# Sequence edits in a nanobody against an Eimeriorina ubiquitin-like domain-containing protein

The target is a ubiquitin-like domain-containing protein from Eimeriorina.

Target sequence: MATDSSSGLSLPPKNGELREKEDAALQGDDLRLTVTLADREPVQIEVKSSTEVGYVKLLLAERLGVEAWRLRLFYHNDGKEVTLIDPMSLCDFKGIRPPTAELQAQVL

Starting nanobody (VHH), numbered sequentially along the chain: QLQLVESGGGLVQAGGSMRLSCAASGTIRYYEVGWHRQAPGKQRELVAKIALTRTTYDDSVKGRFTISRDNTKNTVYLQMNSLKVEDTAVYYCAAKNRLSPEPPYWGQGTQVTVSS

Computed backbone of the complex, before any changes:
Amino acid sequence: MATDSSSGLSLPPKNGELREKEDAALQGDDLRLTVTLADREPVQIEVKSSTEVGYVKLLLAERLGVEAWRLRLFYHNDGKEVTLIDPMSLCDFKGIRPPTAELQAQVL
Amino acid sequence: QLQLVESGGGLVQAGGSMRLSCAASGTIRYYEVGWHRQAPGKQRELVAKIALTRTTYDDSVKGRFTISRDNTKNTVYLQMNSLKVEDTAVYYCAAKNRLSPEPPYWGQGTQVTVSS
Repeated sequence: MATDSSSGLSLPPKNGELREKEDAALQGDDLRLTVTLADREPVQIEVKSSTEVGYVKLLLAERLGVEAWRLRLFYHNDGKEVTLIDPMSLCDFKGIRPPTAELQAQVL
Repeated sequence: QLQLVESGGGLVQAGGSMRLSCAASGTIRYYEVGWHRQAPGKQRELVAKIALTRTTYDDSVKGRFTISRDNTKNTVYLQMNSLKVEDTAVYYCAAKNRLSPEPPYWGQGTQVTVSS
């Protein structure tokens, strides 16, 4: 669990500001993602379970040398393909839980 | 549509300091925001940019300029120290949503004049 490095702050609304300043990586538990692509070696990404999908796309895009908006992240849950949506946190998706998770990526 | 407004420019003596602000009309969390400058008769050039994971500086300003952002105010700053006459230019803020193919949004610019 992330420590409160700003315990003296009293400004409302604090939750939104704290989340933006400290980023989702300071909240939630450690989560190692293995991201599989059709034509490349899998990519390992270390994040937090509270990390937003959009942020994962930015990290992955840097590794792959592609534009982040070209990436679609998805996984299979109970036989169904589920597309990850940029504003949601990883832990909002069933089956994506610490310490590890497997995702797939498609370059559009 | 994101709108950007620069402020903080003006006249300053060489060796002085100045801070520019770029206020955005909406959230810039996933935007790459940069400062560019254009001196009379010259091409617009990148000065500094900031994204979620990194900052980048032109070699001519490293160690003198610092870019930063405050996501709670949707504002990006450029702290300029040890100013030189060569830094005289119109400074523009640009923001590119890295999760979208749309082209960057640009502000109107703020004049910085460094006198010797």

All structures and changes in binding described here are computed predictions, not measurements.

(1) K96R/R98M edits two positions in the nanobody's CDR3. K96 has no stable contact with the target, while R98 forms a salt bridge with target E67. The mutant ranks higher than the starting design and becomes the parent sequence. R96 now supplies the bridge to E67, and M98 lies against target L58 and makes a main-chain hydrogen bond with target W69, although binder Y30 loses contact with target G54. Moving the bridge probably frees position 98 for nonpolar packing, but neither edit is tested alone.

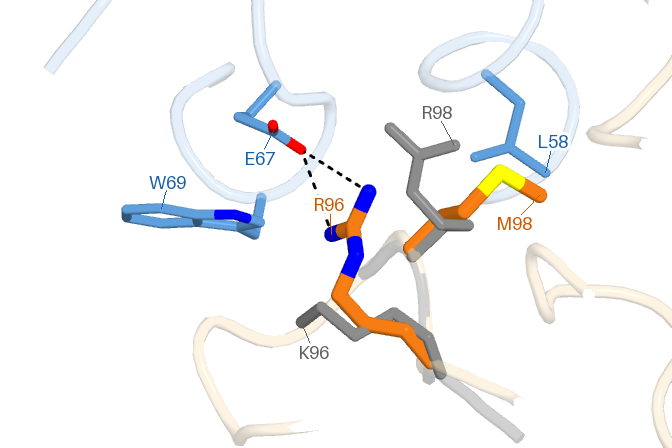
K96R/R98M near target L58, E67 and W69, with old side chains in gray, new ones in orange and target residues in blue. Here and below, any dashes link polar atoms that lie close in one sampled model; the text follows the consensus of the predictions, so the two can differ.

(2) Y30R/L52P/L99D alters all three CDRs. Y30 hydrogen-bonds to target E52 and rests on Y55 and L58, L52 contacts target Y55, L58 and L59, and L99 sits against target G54, K57, L58 and D86. Predicted affinity decreases sharply, and the parent sequence is kept. The mutant cannot be placed reliably on the target. Putting two charges and a proline against a largely nonpolar helix face is a plausible cause, though the share of each edit is unknown.

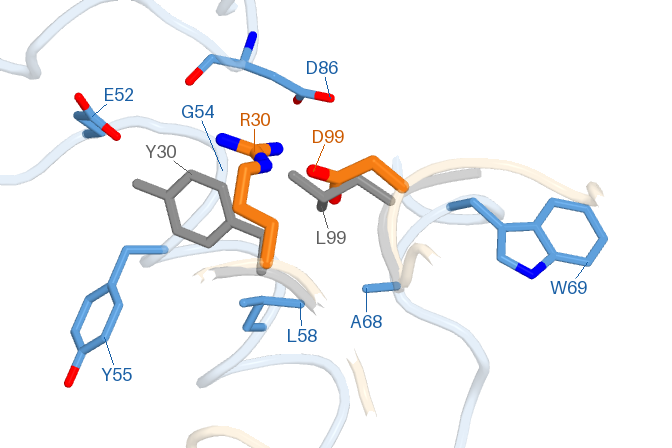
Y30R and L99D, overlaid on the parent's pose, with target E52, G54, Y55, L58 and D86.

(3) L99G removes the CDR3 side chain that contacts target G54, K57, L58 and D86. The edit is predicted to impair binding severely and is discarded. No dependable bound arrangement emerges. Because this edit stands alone, it suggests that L99 is an anchor; glycine offers nothing to bury and may also loosen the loop.

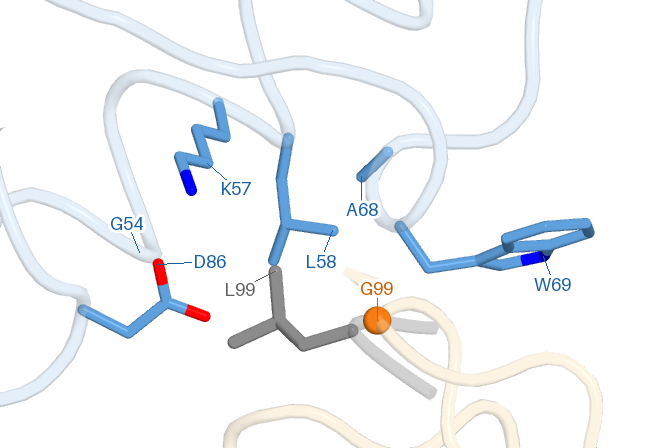
L99G with target G54, K57, L58, A68, W69 and D86.

(4) L99A places a methyl group at the same site, where leucine meets target G54, K57, L58 and D86. This mutant ranks far lower than the parent sequence, so leucine stays. A99 only grazes target L58 and W69, and binder M98 loses its main-chain bond to W69. New backbone hydrogen bonds from binder L52 and R54 to target E62 do not compensate. Alanine appears too short to fill the space against the helix and support the neighboring backbone.

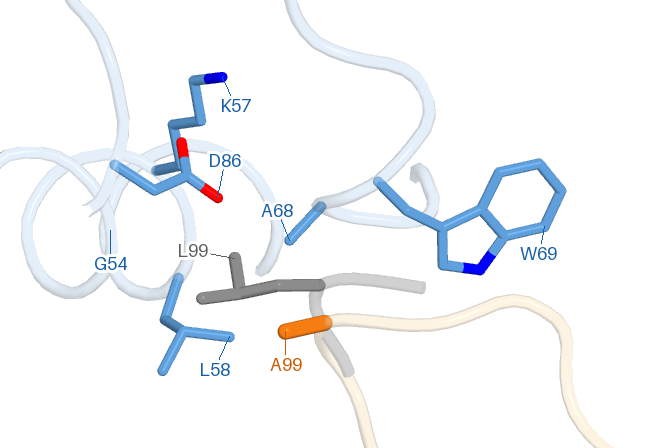
L99A with target G54, K57, L58, A68, W69 and D86.

(5) P101F puts an aromatic ring in place of the CDR3 proline that lies against target W69. The mutant underperforms in silico and is not retained. F101 still contacts W69, and binder L52 gains a backbone hydrogen bond to target E62, so the contacts do not explain the decline. Proline's restricted backbone may help hold the loop in shape.

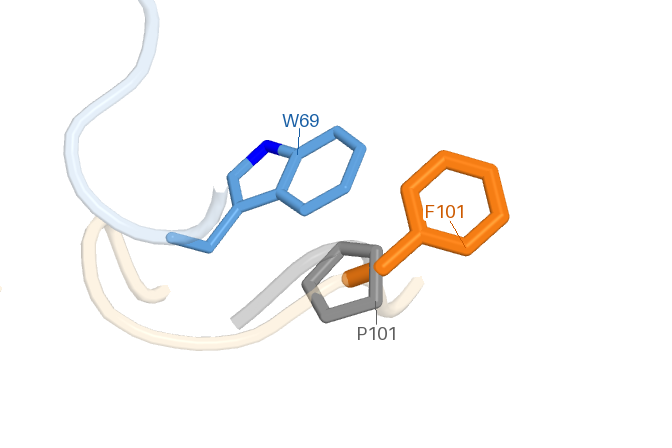
P101F beside target W69.

(6) A51S/R96L/S100D combines one CDR2 edit with two in CDR3. A51 and S100 make only glancing contact with target E62 and W69, respectively, whereas R96 is salt-bridged to target E67. The combination is expected to reduce affinity greatly and is dropped. S51 and D100 remain peripheral, L96 has no persistent partner, and binder Y30 regains contact with target G54. The lost salt bridge is the likeliest cause, as leucine cannot pair with a carboxylate, but the other edits may contribute.

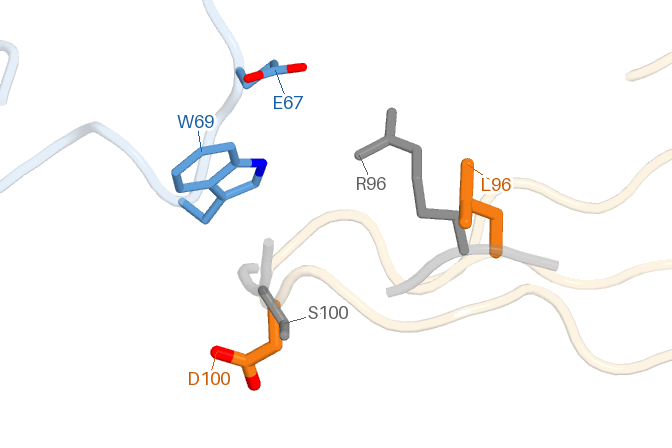
R96L and S100D with target E67 and W69.

(7) T53G/N97G/P103Y also spans CDR2 and CDR3. T53 hydrogen-bonds to target E62 through both backbone and side chain, while N97 and P103 have no consistent target contact. Predicted affinity decreases steeply, leaving the parent sequence in place. The modelled complex is too uncertain to assign contacts. Removing the threonine hydroxyl may weaken the hold on E62, and two new glycines may make the loops too mobile; these effects cannot be separated from that of P103Y.

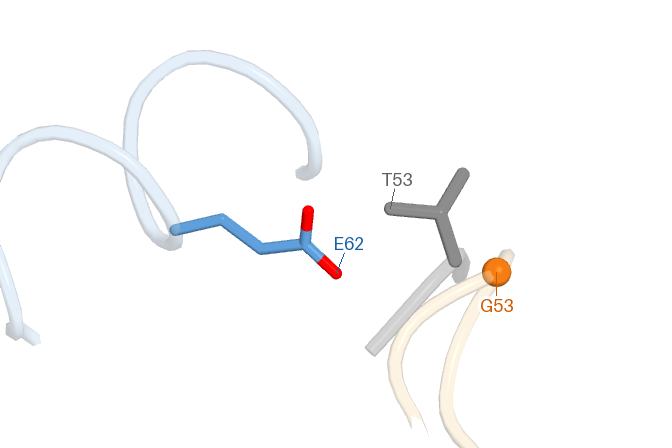
T53G, overlaid on the parent's pose, with target E62.

(8) S100Y enlarges a CDR3 residue that only brushes target W69. The mutant ranks about level with the parent sequence, which is retained. Y100 engages W69 no more than serine does, suggesting that this side chain lies outside the packed interface. Binder L52 and R54 gain backbone hydrogen bonds to target E62, without evident benefit.

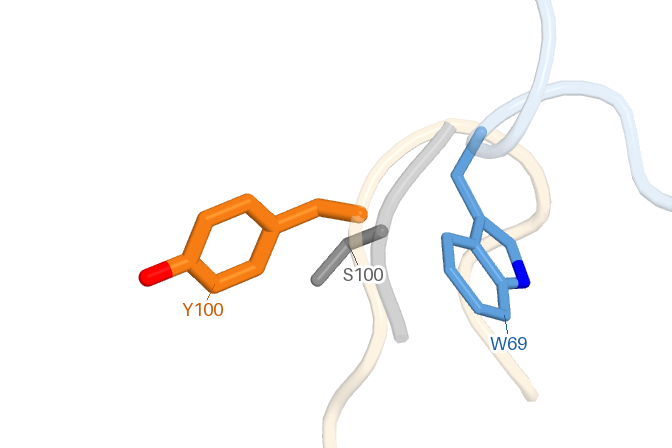
S100Y beside target W69.

(9) Y30D/L52D/L99I changes three residues that converge on target L58. On the target, Y30 also contacts E52 and Y55, L52 contacts Y55 and L59, and L99 contacts G54, K57 and D86. The mutant ranks far lower and is set aside. It has no reliable placement from which to read contacts. Burying two carboxylates against the nonpolar helix face is probably costly, and whether isoleucine alone could replace L99 remains open.

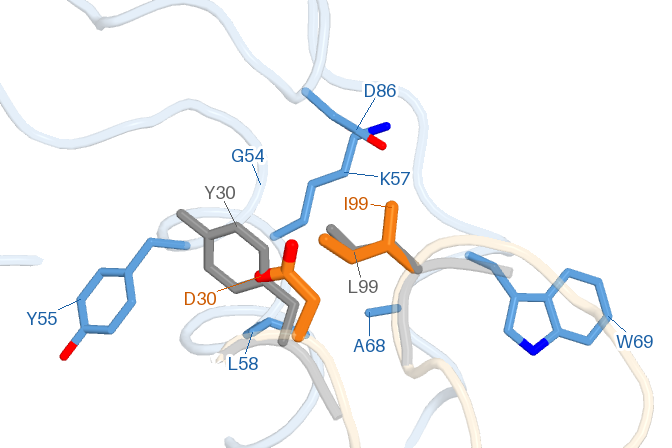
Y30D and L99I, overlaid on the parent's pose, with target G54, Y55, K57, L58 and D86.

(10) R54S shortens a CDR2 residue and removes its charge. R54 forms a salt bridge with target E62 in the starting design but has only marginal contact with it in the parent sequence. Predicted affinity is essentially unchanged, and the edit is not carried forward. S54 is similarly marginal, which implies that the arginine's charge contributes little here.

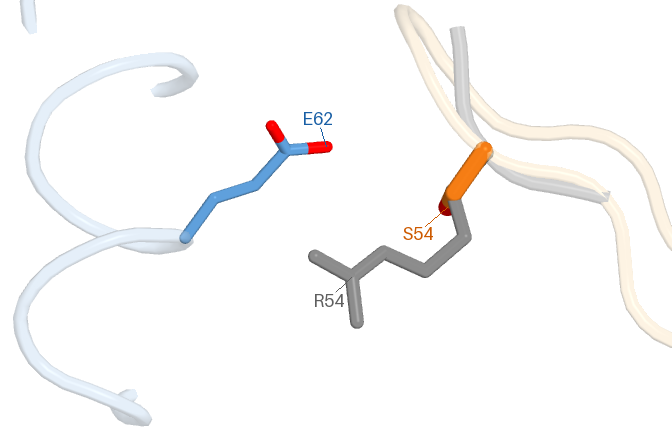
R54S with target E62, the parent binder overlaid on the mutant's pose.

(11) R29L makes a CDR1 position nonpolar. R29 pairs with target E52 in the starting design but has no lasting contact in the parent sequence. The mutant outperforms in silico and becomes the new parent sequence. L29 rests against target Y55, and binder L52 and R54 gain backbone hydrogen bonds to target E62. Since those bonds also appear in mutant 8 without a gain, the added nonpolar contact with the tyrosine is the more likely explanation.

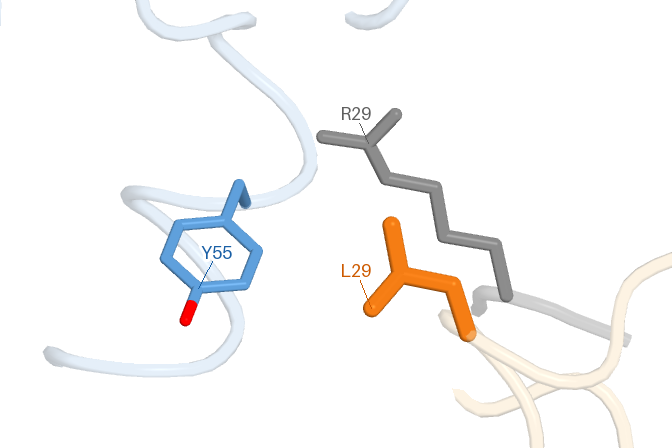
R29L beside target Y55.

(12) R54L replaces an arginine that now lies along target E62, bonds to it through the binder backbone and also donates a hydrogen bond to its main chain. The mutant ranks about the same, and the parent sequence stands. L54 preserves the packing and the bond from its own backbone, losing only the additional hydrogen bond. As in mutant 10, the arginine side chain seems dispensable.

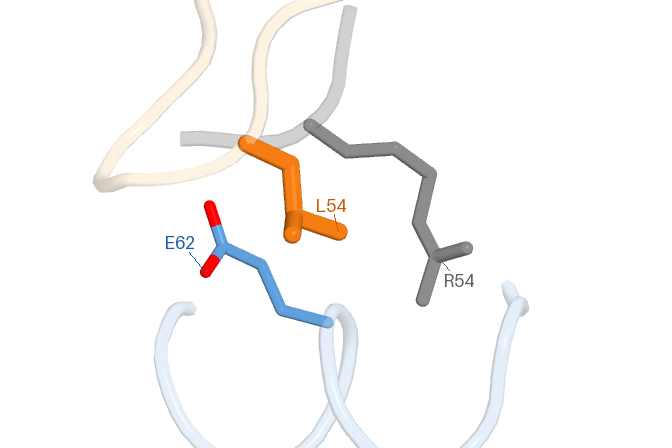
R54L beside target E62.

(13) A51G/R54L/N97Y joins that edit to two others. A51 skims target E62, R54 packs and hydrogen-bonds there, and N97 has no stable target partner. The combination is predicted to improve binding, and all three edits enter the parent sequence. G51 remains marginal, L54 keeps its packing and backbone bond to E62, and Y97 makes no regular contact, while binder Y30 again reaches target G54. R54L alone is neutral, so the gain presumably requires A51G, N97Y or both. Their own contacts do not account for it, and an effect on loop shape is possible.

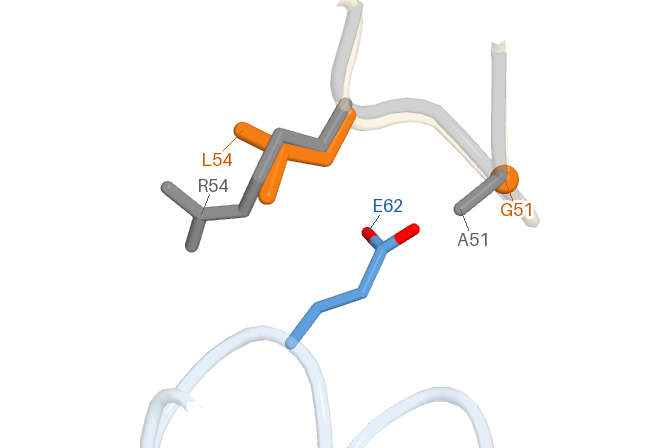
A51G and R54L with target E62.

(14) L54R/M98F restores the CDR2 arginine and introduces a ring into CDR3. L54 lies against target E62 and bonds to it through the backbone, while M98 contacts target L58 and pairs with the main chain of W69. The mutant underperforms by a wide margin in silico and is rejected. F98 keeps both interactions, but R54 scarcely reaches E62, and binder L99 loses its packing against target L58. Arginine and leucine rank alike in mutant 12, so the rigid phenyl ring may be disturbing L99, although M98F is not tested alone.

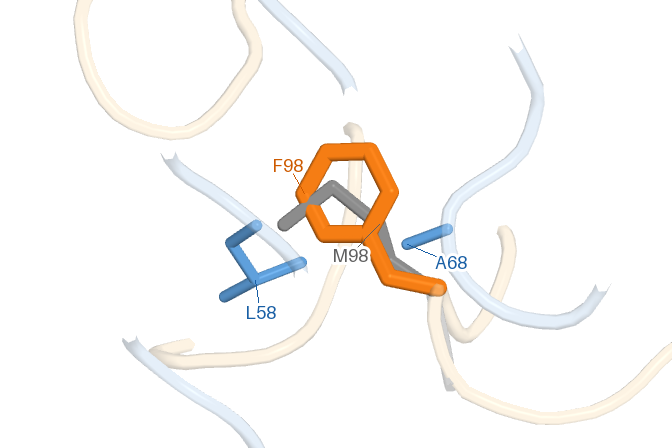
M98F with target L58 and A68.

(15) Y30N/T53N/L99S places a small polar residue in each CDR. Y30 hydrogen-bonds to target E52 and covers G54, Y55 and L58, T53 hydrogen-bonds to target E62, and L99 contacts target G54, L58 and D86. These edits are expected to reduce affinity substantially, and none is kept. No trustworthy complex is obtained. The result agrees with the other truncations of L99, though lost aromatic packing at position 30 and altered bonding at position 53 may add to it.

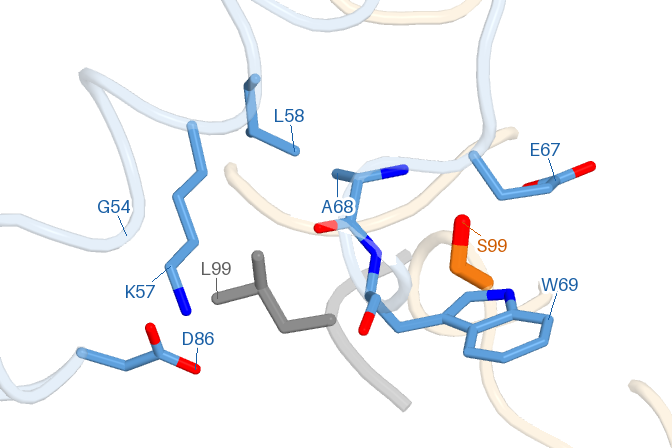
L99S, overlaid on the parent's pose, with target G54, K57, L58, W69 and D86.

(16) L52W/L54H/P101I edits two CDR2 leucines and the CDR3 proline. L52 contacts target Y55, L58 and L59, L54 lies against target E62, both make backbone bonds to E62, and P101 rests on target W69. The mutant ranks far lower, and the parent sequence is unchanged. W52 keeps the nonpolar contacts but loses its backbone bond, H54 keeps its bond but loses the packing, and I101 still meets W69. Tryptophan may be too bulky for CDR2 to seat closely, and removing proline may carry a cost as in mutant 5, but no single edit can be blamed.

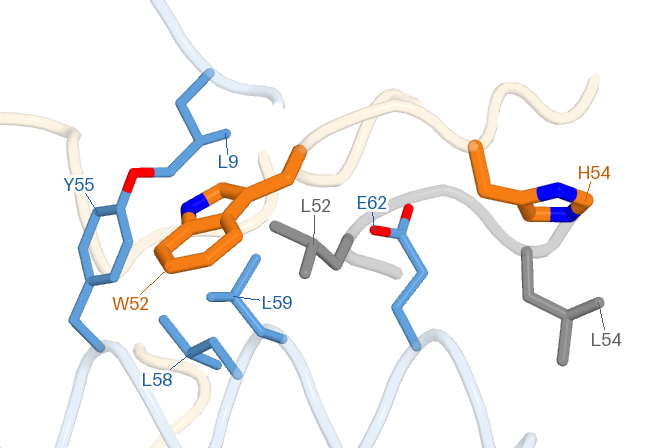
L52W and L54H with target L9, Y55, L58, L59 and E62.

The best design overall is mutant 13, which carries R29L/A51G/R54L/K96R/N97Y/R98M. It ranks far higher than the starting design, and its interface is predicted with confidence.

Final sequence: QLQLVESGGGLVQAGGSMRLSCAASGTILYYEVGWHRQAPGKQRELVAKIGLTLTTYDDSVKGRFTISRDNTKNTVYLQMNSLKVEDTAVYYCAARYMLSPEPPYWGQGTQVTVSS

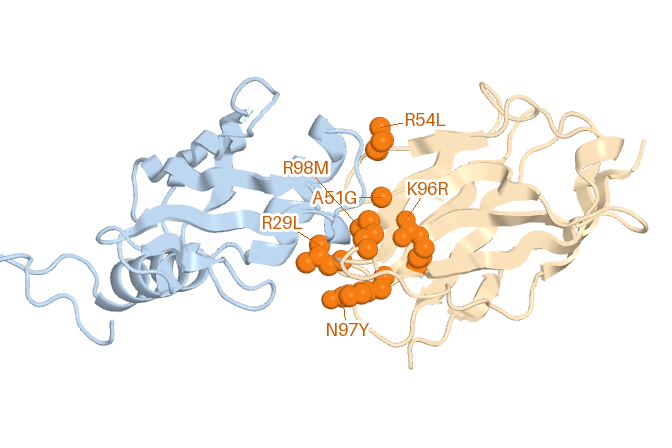
The final complex, with the target in pale blue, the binder in pale orange and side chains that differ from the start as orange spheres.

For this target, the predictions favor a binder that covers the helix face formed by G54, Y55, L58 and L59 with nonpolar side chains. Leucine at binder position 99 and leucine at 29 have the most direct support. They are joined by a tyrosine at 30 that also hydrogen-bonds to target E52, a leucine at 52 and a flexible methionine at 98. Around this patch, the favored design pairs R96 with target E67, offers the T53 hydroxyl and the CDR2 backbone to target E62, and meets target W69 with P101 and the main chain of residue 98. Binder position 54 accepts arginine, serine or leucine, and position 100 accepts serine or tyrosine. The predictions disfavor shrinking L99 or exchanging P101 for phenylalanine. On the weaker evidence of combined edits, they also disfavor charged or small polar residues against the helix face, bulkier rings at binder positions 52 and 98, and loss of the side chains that engage target E62 and E67 from positions 53 and 96.